# Side-chain changes in a minibinder against Mini-ribonuclease 3

The target was Mini-ribonuclease 3 from Bacillota.

Target sequence: MPVQTLAYIGDAVYELFVRQLVLSKHRAKPGRLHSLSIQYAKAVYQAAAALRILDLLTETEKNILLRGRNADPGTIAKNASPQEYRWASGLESLLGYLHLSGEHERLEELLLLIVEEGKDHASGQ

Starting binder: MISEDEIFEQLFEYLLPRVIRRRKRYPGFPENYKELAKAVKPVIEWFRERYGNDPEQLRKILEMFKEDN

The predicted pose of the binder on its target:
């Protein structure tokens, strides 16, 4: 499976999971919850998350993420550097890989690390 | 008030165009809607099986996607 195809699947996984998690973990007003989900979906956030979890990955997982990072992304997201967009694409390739491989417990484990650790640092309250 | 089935149908309808718009340029990616739907629909079904036990939360998730569009 090409890593770009994995990234499409991972994009879908991430968009759904982030919104589910934000709603389940927060008691903020709807506008605040929407703003949080957008922040977690930004390439800059995903790139930082990919770097944070890199040492927690198995060798296979790391290779999938790095291949996705190294693939040509085509379109660069507004307000993100090319490097941030590449790392975000790598993260999404890994998420797509885990979904297709049926590694749903591992997928959820990593998604929780991506969102909950960033939440603690982002909240700053 | 929409049914749970309608919620997931609408989630699919909002999610698929986002994926298509961002990434359809790459070699080897399915060019038609049916092939892309085959790749994304299992994600919706997985999400429903894992997180579909709270209809009120699902409706809020759908509204968040509608606000993005």
């Amino acid at each position: 499976m090409p890593v770009q195809t994995l990234a499409y699947i991972g994009d879908a996984v991430y968009e759904l999971f982030v919104r589910q998690l934000v709603l389940s973990k927060h008691r903020a007003k709807p506008g605040r919850l929407h703003s949080l989900s957008i922040q977690y979906a930004k390439a800059v956030y995903q790139a930082a998350a990919a770097l944070r979890i890199l040492d927690l990955l198995t060798e296979t997982e790391k290779n999938i993420l790095l291949r996705g990072r190294n693939a040509d992304p085509g379109t660069i997201a507004k307000n993100a550097s090319p490097q941030e967009y590449r790392w975000a694409s790598g993260l999404e390739s890994l998420l797509g890989y885990l979904h297709l491989s049926g590694e749903h417990e591992r997928l959820e484990e990593l998604l929780l690390l991506i969102v909950e650790e960033g939440k603690d640092h982002a909240s700053g309250q | 008030m929409i049914s749970e089935d309608e919620i997931f149908e609408q989630l699919f309808e909002y999610l698929l165009p986002r994926v298509i718009r961002r990434r359809k340029r790459y070699p080897g990616f399915p060019e038609n809607y049916k092939e892309l739907a085959k790749a994304v629909k299992p994600v919706i079904e997985w999400f429903r099986e894992r997180y579909g036990n709270d209809p009120e939360q699902l409706r809020k998730i759908l509204e968040m996607f509608k606000e993005d569009n």

All structures and changes in binding reported here were computed, not measured.

## Helix 3 and the end of helix 1

The first step changed M to Q at position 64 and E to Y at position 67, both in binder helix 3. M64 had rested against target R19, L23 and L33, and E67 against target H34. Predicted affinity fell sharply relative to the starting design, which served as the reference. The variant could not be placed reliably, perhaps because a polar amide suited the leucines less well than methionine.

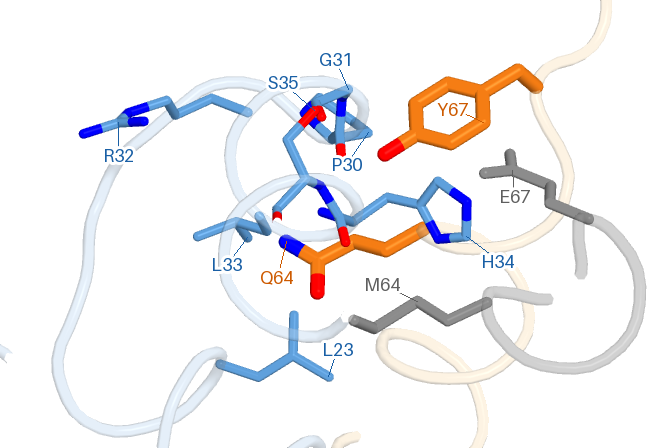
M to Q at 64 and E to Y at 67, overlaid on the reference pose near target L23, L33 and H34, with old side chains gray, new ones orange and target residues blue. Each close-up shows one of several predicted models, with close polar atoms joined by dashes; some don't hold up in repeat predictions, and the text doesn't count them.

The next step combined M to Q at position 64 with Y to R at position 26 and P to Y at position 27, in helix 1. Y26 had touched target Q4 and P73, while P27 had no stable partner. These mutations made for a much worse predicted binder. No dependable complex emerged to separate their effects.

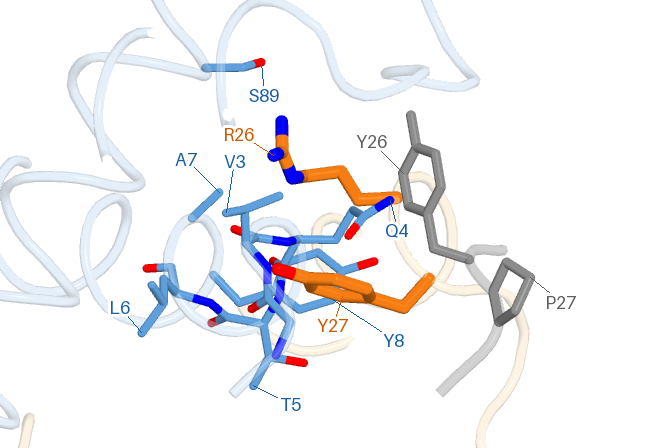
Y to R at 26 and P to Y at 27, overlaid on the reference pose near target Q4, Y8 and S89.

Y to R at position 26 and M to Q at position 64 were then examined with P27 retained. Modelled binding was again greatly diminished, with no well-defined pose, so the loss did not require the mutation at 27.

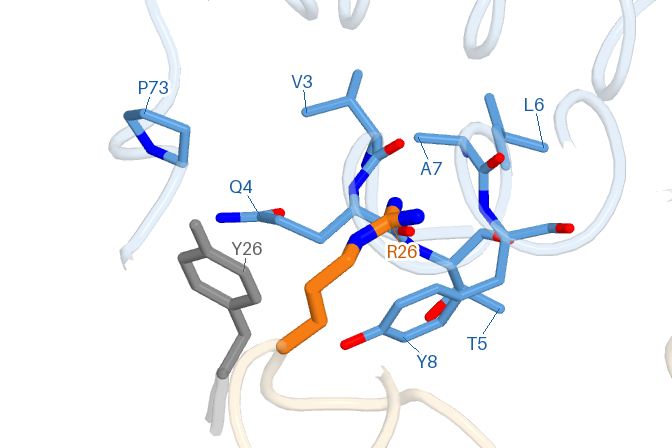
Y to R at 26, overlaid on the reference pose near target Q4, Y8 and P73.

## The face against the target's first helix

The fourth step changed K to H at position 24, which had grazed target Y8, and F to I at position 47, in helix 2, which had lain against target L16 and Q20. The pair was expected to weaken binding greatly. The placement became uncertain, possibly because a shorter, branched side chain could not fill the ring's space.

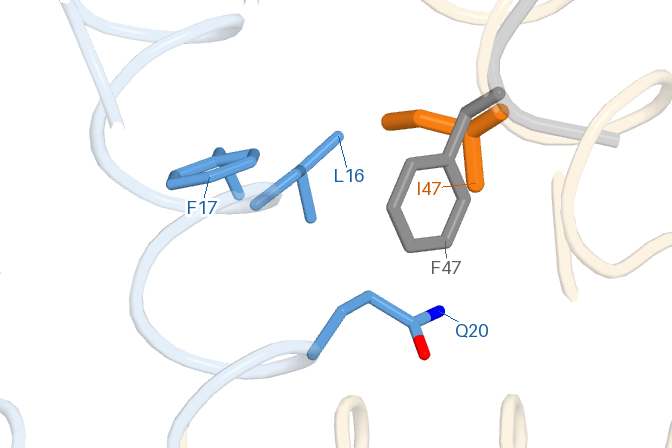
F to I at 47, with target L16, F17 and Q20.

In helix 1, L to K at position 11 accompanied R to K at position 23. L11 had only brushed target L16, whereas binder R23 had contacted and hydrogen-bonded to target Y8 and formed salt bridges with target D11 and E92. The predicted outcome was a large loss of affinity, without a credible pose. Lysine may have been unable to reproduce arginine's several bonds, or a charge at 11 may have disturbed the binder's core.

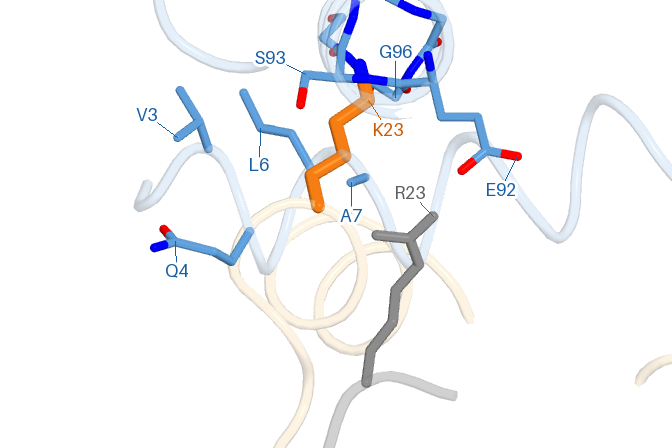
R to K at 23, overlaid on the reference pose near target Q4, A7 and E92.

M to Q at position 64 was next paired with F to Y at position 65, where the ring had covered target E15, L16 and R19. This pushed computed binding far downward and left the complex unresolved. Adding polarity at two adjacent packing positions was a plausible cause.

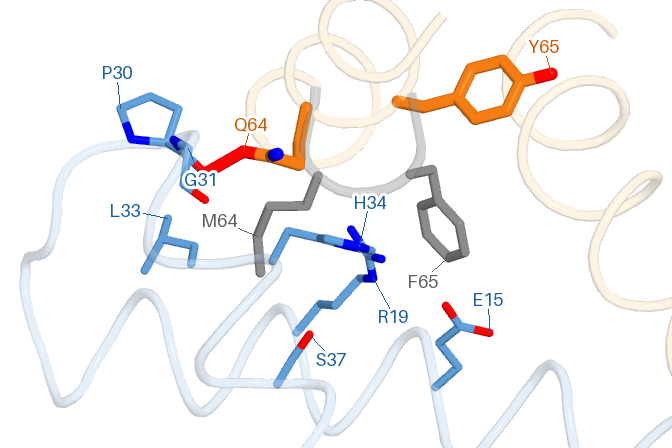
M to Q at 64 and F to Y at 65, with target E15, R19, L33 and H34.

## The rim and the packing of helices 2 and 3

The seventh step joined Y to R at position 26, beside target Q4 and P73, with R to K at position 50, which had formed a salt bridge with target E108. Predicted affinity stayed about level, and the reference was kept. K50 preserved the bridge, while R26 hydrogen-bonded to target Y85 and S89. Arginine could thus be accommodated at 26, shifting suspicion for the earlier losses toward Q64.

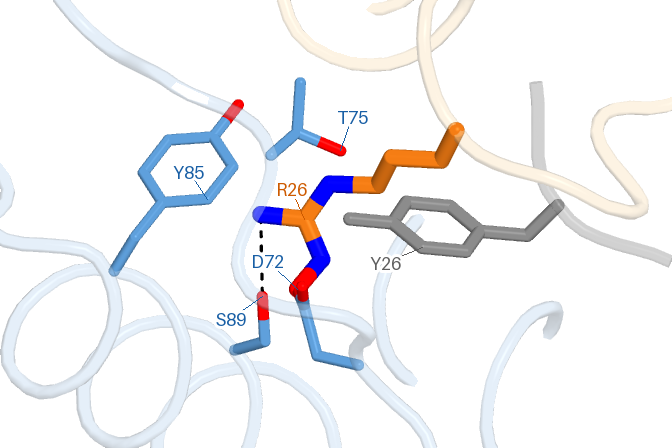
Y to R at 26, with the earlier binder overlaid on the new pose near target D72, Y85 and S89.

R to Q at position 25, on the fringe of target G74 and T75, came with M to Y at position 64, over target R19, L23 and L33. The result was a worse predicted binder. Y64 kept those partners, reached target H34 and hydrogen-bonded to the backbone of target L33, but binder I61 lost target R19. The ring may have crowded the site, although the contacts did not clearly explain the decline.

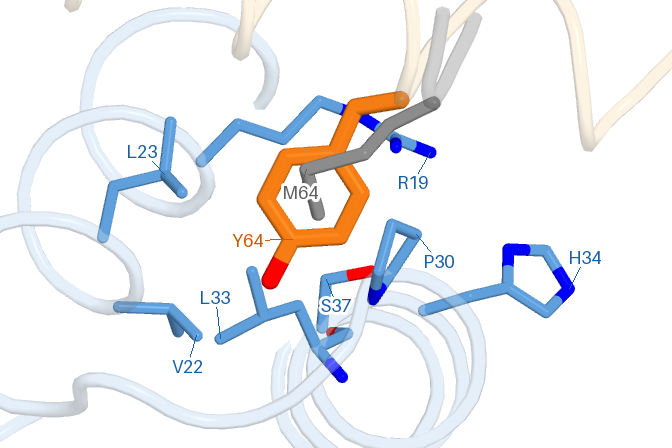
M to Y at 64, with target R19, L23, L33 and H34.

Three mutations were examined next: I to Y at position 44, F to P at position 47 and I to V at position 61. I44 had skimmed target L16, F47 had met target L16 and Q20, and I61 had met target R19, Q20 and L23. Modelled binding was severely diminished, and no reliable pose remained. Proline probably disrupted helix 2 as well as removing the ring.

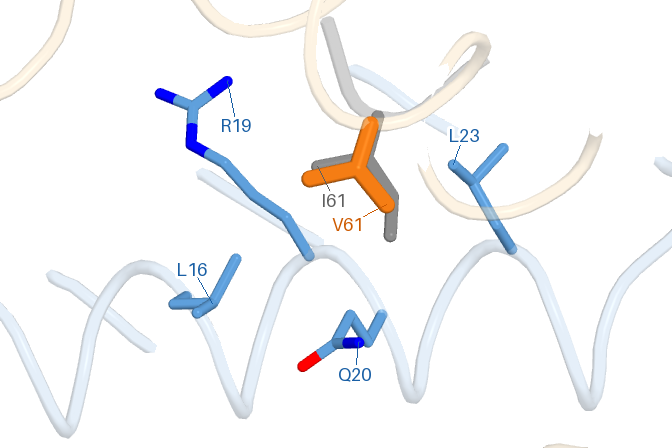
I to V at 61, with target L16, R19, Q20 and L23.

F to I at position 47 returned alongside Q to Y at position 57. Q57 had hydrogen-bonded to the backbone of target Q20 and touched target L23. The combination was expected to weaken binding greatly, and its placement was uncertain. Every variant lacking F47 had so far behaved this way, suggesting that the ring mattered.

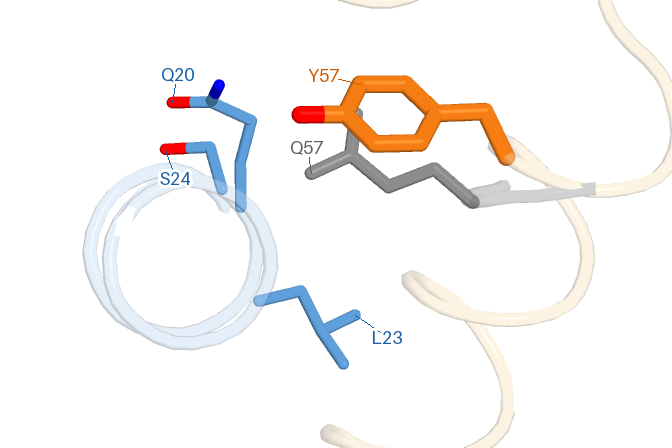
Q to Y at 57, overlaid on the reference pose near target Q20, L23 and S24.

## Helices 1 and 2 around target Y8

The eleventh step changed R to K at position 18 and A to V at position 39. R18 had formed a salt bridge with target E15 while lying near the like charge of target R19, and A39 had touched target I9. The predicted outcome was a gain of affinity, and the variant became the reference. K18 still touched E15 but lost the bridge, V39 stayed against I9, and binder Y26 gained a hydrogen bond to target D72. Valine may have filled the nonpolar space better, though neither mutation was tested alone.

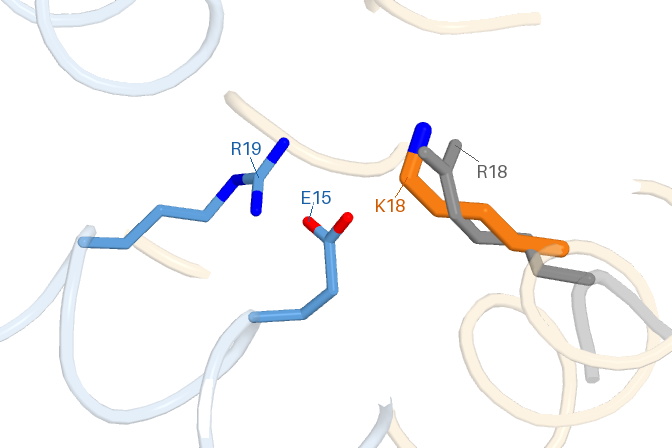
R to K at 18, with target E15 and R19.

Y to R at position 26 was then combined with L to V at position 36. Y26 now hydrogen-bonded to target D72 and S89, and L36 lay against target Y8. The pair pushed computed binding upward and was carried into the reference. R26 formed a salt bridge with D72 and touched target T75. V36 retained Y8, which binder P30 now also contacted, although binder R23 lost a hydrogen bond to it. Charge pairing or a closer fit around Y8 could have accounted for the gain.

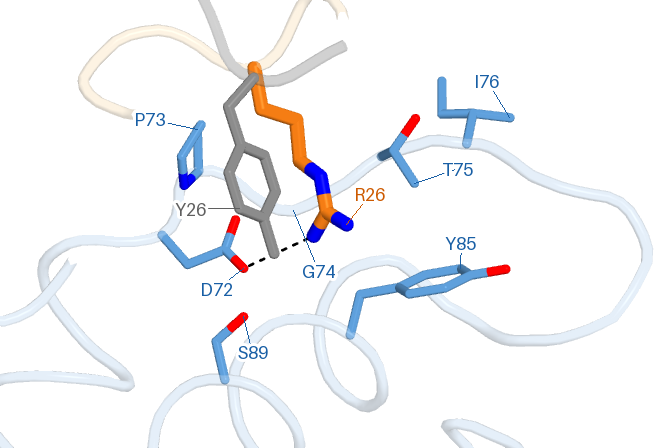
Y to R at 26, with target D72, T75, Y85 and S89.

## The patch around target R19 and L33

The thirteenth step changed P to Y at position 27, M to Q at position 64 and F to L at position 65. P27 had lightly touched target P73, M64 had spanned target R19, L23, L33 and H34, and F65 had covered target E15, L16 and R19. Predicted affinity fell far below the reference. No trustworthy pose was found, perhaps because two neighbouring hydrophobic anchors had been altered together.

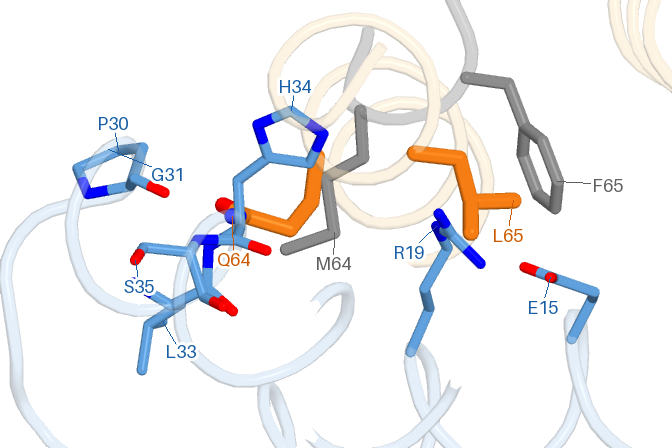
M to Q at 64 and F to L at 65, overlaid on the reference pose near target E15, R19, L33 and H34.

M to Q at position 64 and F to L at position 65 were repeated with E to V at position 4, which had no regular target contact. This made for a worse predicted binder, though the loss was smaller. Q64 hydrogen-bonded to target R19 and S37 but left both leucines, and L65 retained only R19. The new polar bonds apparently did not compensate for the lost nonpolar contact.

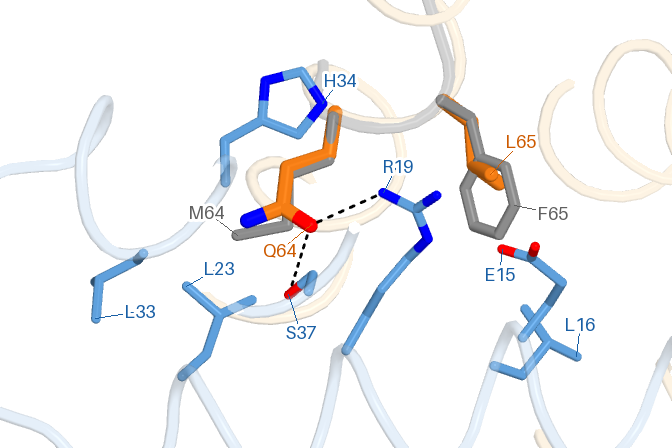
M to Q at 64 and F to L at 65, with target L16, R19, L23, L33 and S37.

F to Y at position 47, against target L16 and Q20, was examined with M to Q at position 64. Modelled binding was greatly diminished, with no settled pose. Because Q64 had accompanied a loss every time, the tyrosine's own contribution remained unclear.

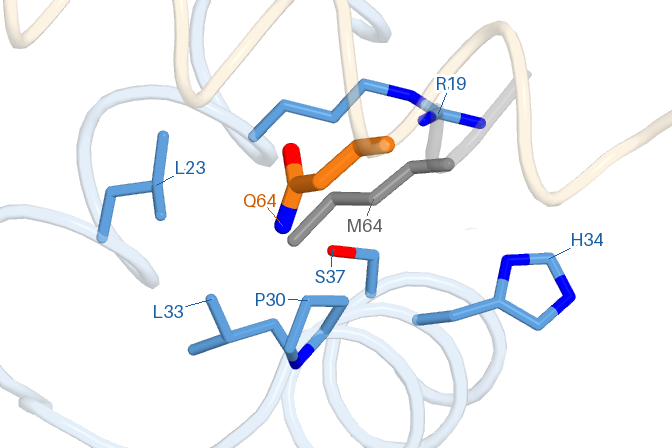
M to Q at 64, with target R19, L23, L33 and H34.

## The two ends of the interface

The sixteenth step changed P to Y at position 27, P to K at position 55 and Q to L at position 57. P27 had grazed target P73, P55 had no lasting contact, and Q57 had touched target L23. The set was expected to strengthen binding, and it became the reference. Y27 lay against target Y85 and S89 and hydrogen-bonded to their backbones, while its own backbone bonded to that of target G74. L57 met target Q20 and L23, and K55 stayed clear. Binder R26 shifted from target D72 toward target A41 and A43. Added packing at both ends probably outweighed the salt bridges lost by binder R23 and R26.

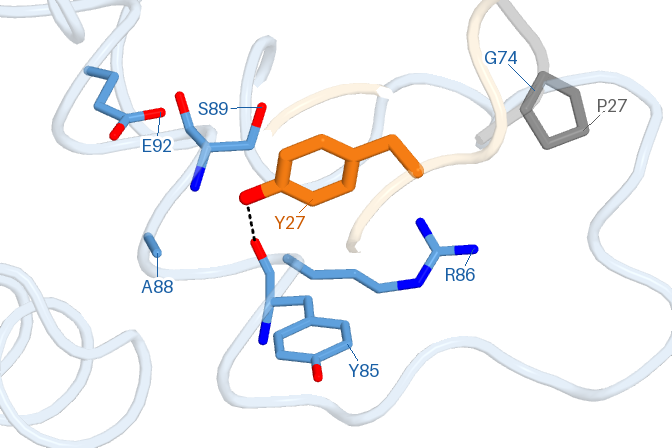
P to Y at 27, with the earlier binder overlaid on the new pose near target G74, Y85 and S89.

R to K at position 22 followed, with D to A at position 68. R22 had formed salt bridges with target D11 and E15. D68, though close to acidic E15, had paired with target R19 and hydrogen-bonded to target H34. The predicted outcome was a loss of affinity. K22 kept both bridges and added one to target E92, whereas A68 merely touched H34, making removal of the carboxylate the likelier cause.

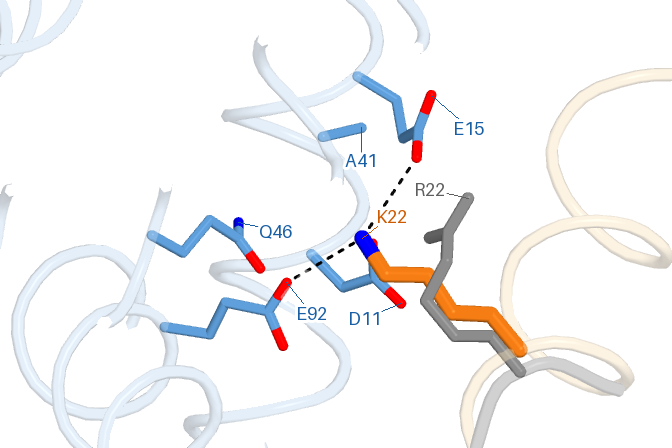
R to K at 22, with target D11, E15 and E92.

Y to L at position 27, which had engaged target G74, Y85 and S89, was combined with V to W at position 36, beside target Y8. This pushed computed binding steeply downward. L27 touched only target P73, and binder R26 lost target A41 and A43, while W36 stayed on Y8. The result was consistent with Y27 organising this region, although tryptophan's bulk may also have interfered.

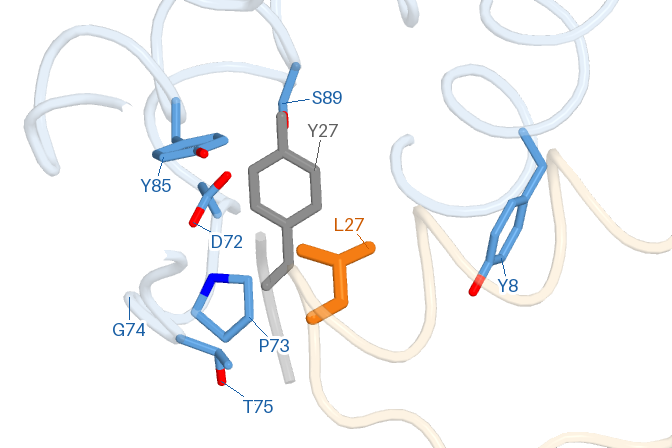
Y to L at 27, with target P73, G74, Y85 and S89.

R to E at position 50 was paired with Y to W at position 51. R50 had formed the salt bridge with target E108, and Y51 had rested on target F17 and Q20. Predicted affinity fell sharply, and the variant could not be placed with confidence. Repulsion from E108 was a likely cause, possibly compounded by the larger ring.

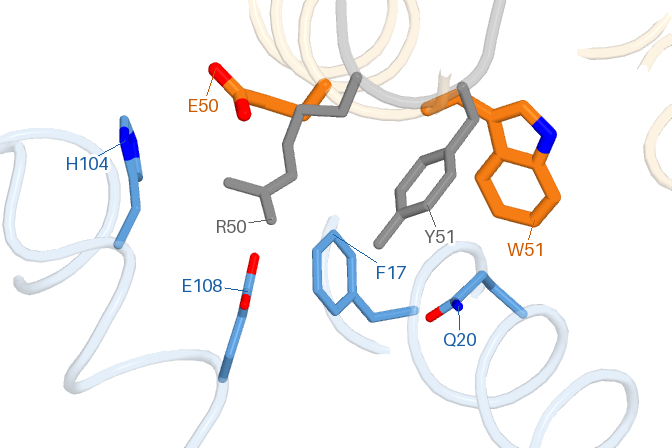
R to E at 50 and Y to W at 51, overlaid on the reference pose near target F17, Q20 and E108.

## The interface as a whole

The best design came from the sixteenth step. It carried K18, R26, Y27, V36, V39, K55 and L57, had a confidently modelled interface and was predicted to bind far better than the starting design.

Final binder: MISEDEIFEQLFEYLLPKVIRRRKRRYGFPENYKEVAKVVKPVIEWFRERYGNDKELLRKILEMFKEDN

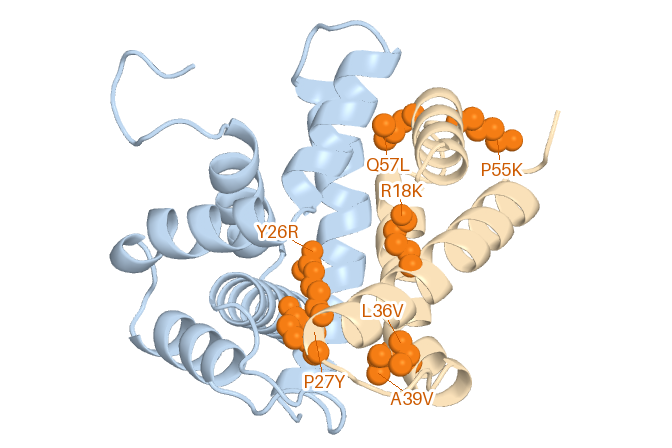
The final complex, with the target pale blue, the binder pale orange and side chains that differ from the start as orange spheres.

The predictions favored a nonpolar centre, with binder F47 on target L16 and F17, M64 on target L23 and L33, and F65 on target L16 and R19. Binder L15, V19, V43 and W46 extended this surface but were never varied. Valines at 36 and 39 suited target Y8 and I9, while tyrosine at 27 and leucine at 57 occupied the two ends.

Around that centre, the predictions favored basic side chains at binder positions 22 and 23 facing target D11, E15 and E92, a positive charge at 50 facing target E108, and aspartate at 68 facing target R19. Lysine at 18 and arginine at 26 also belonged to improved variants. They argued against glutamine or tyrosine at 64, replacing F47 or F65, leucine at 27, an acid at 50 and loss of the acid at 68. Because every step combined mutations, these preferences remained inferences, best supported where a pattern recurred, as at positions 47 and 64.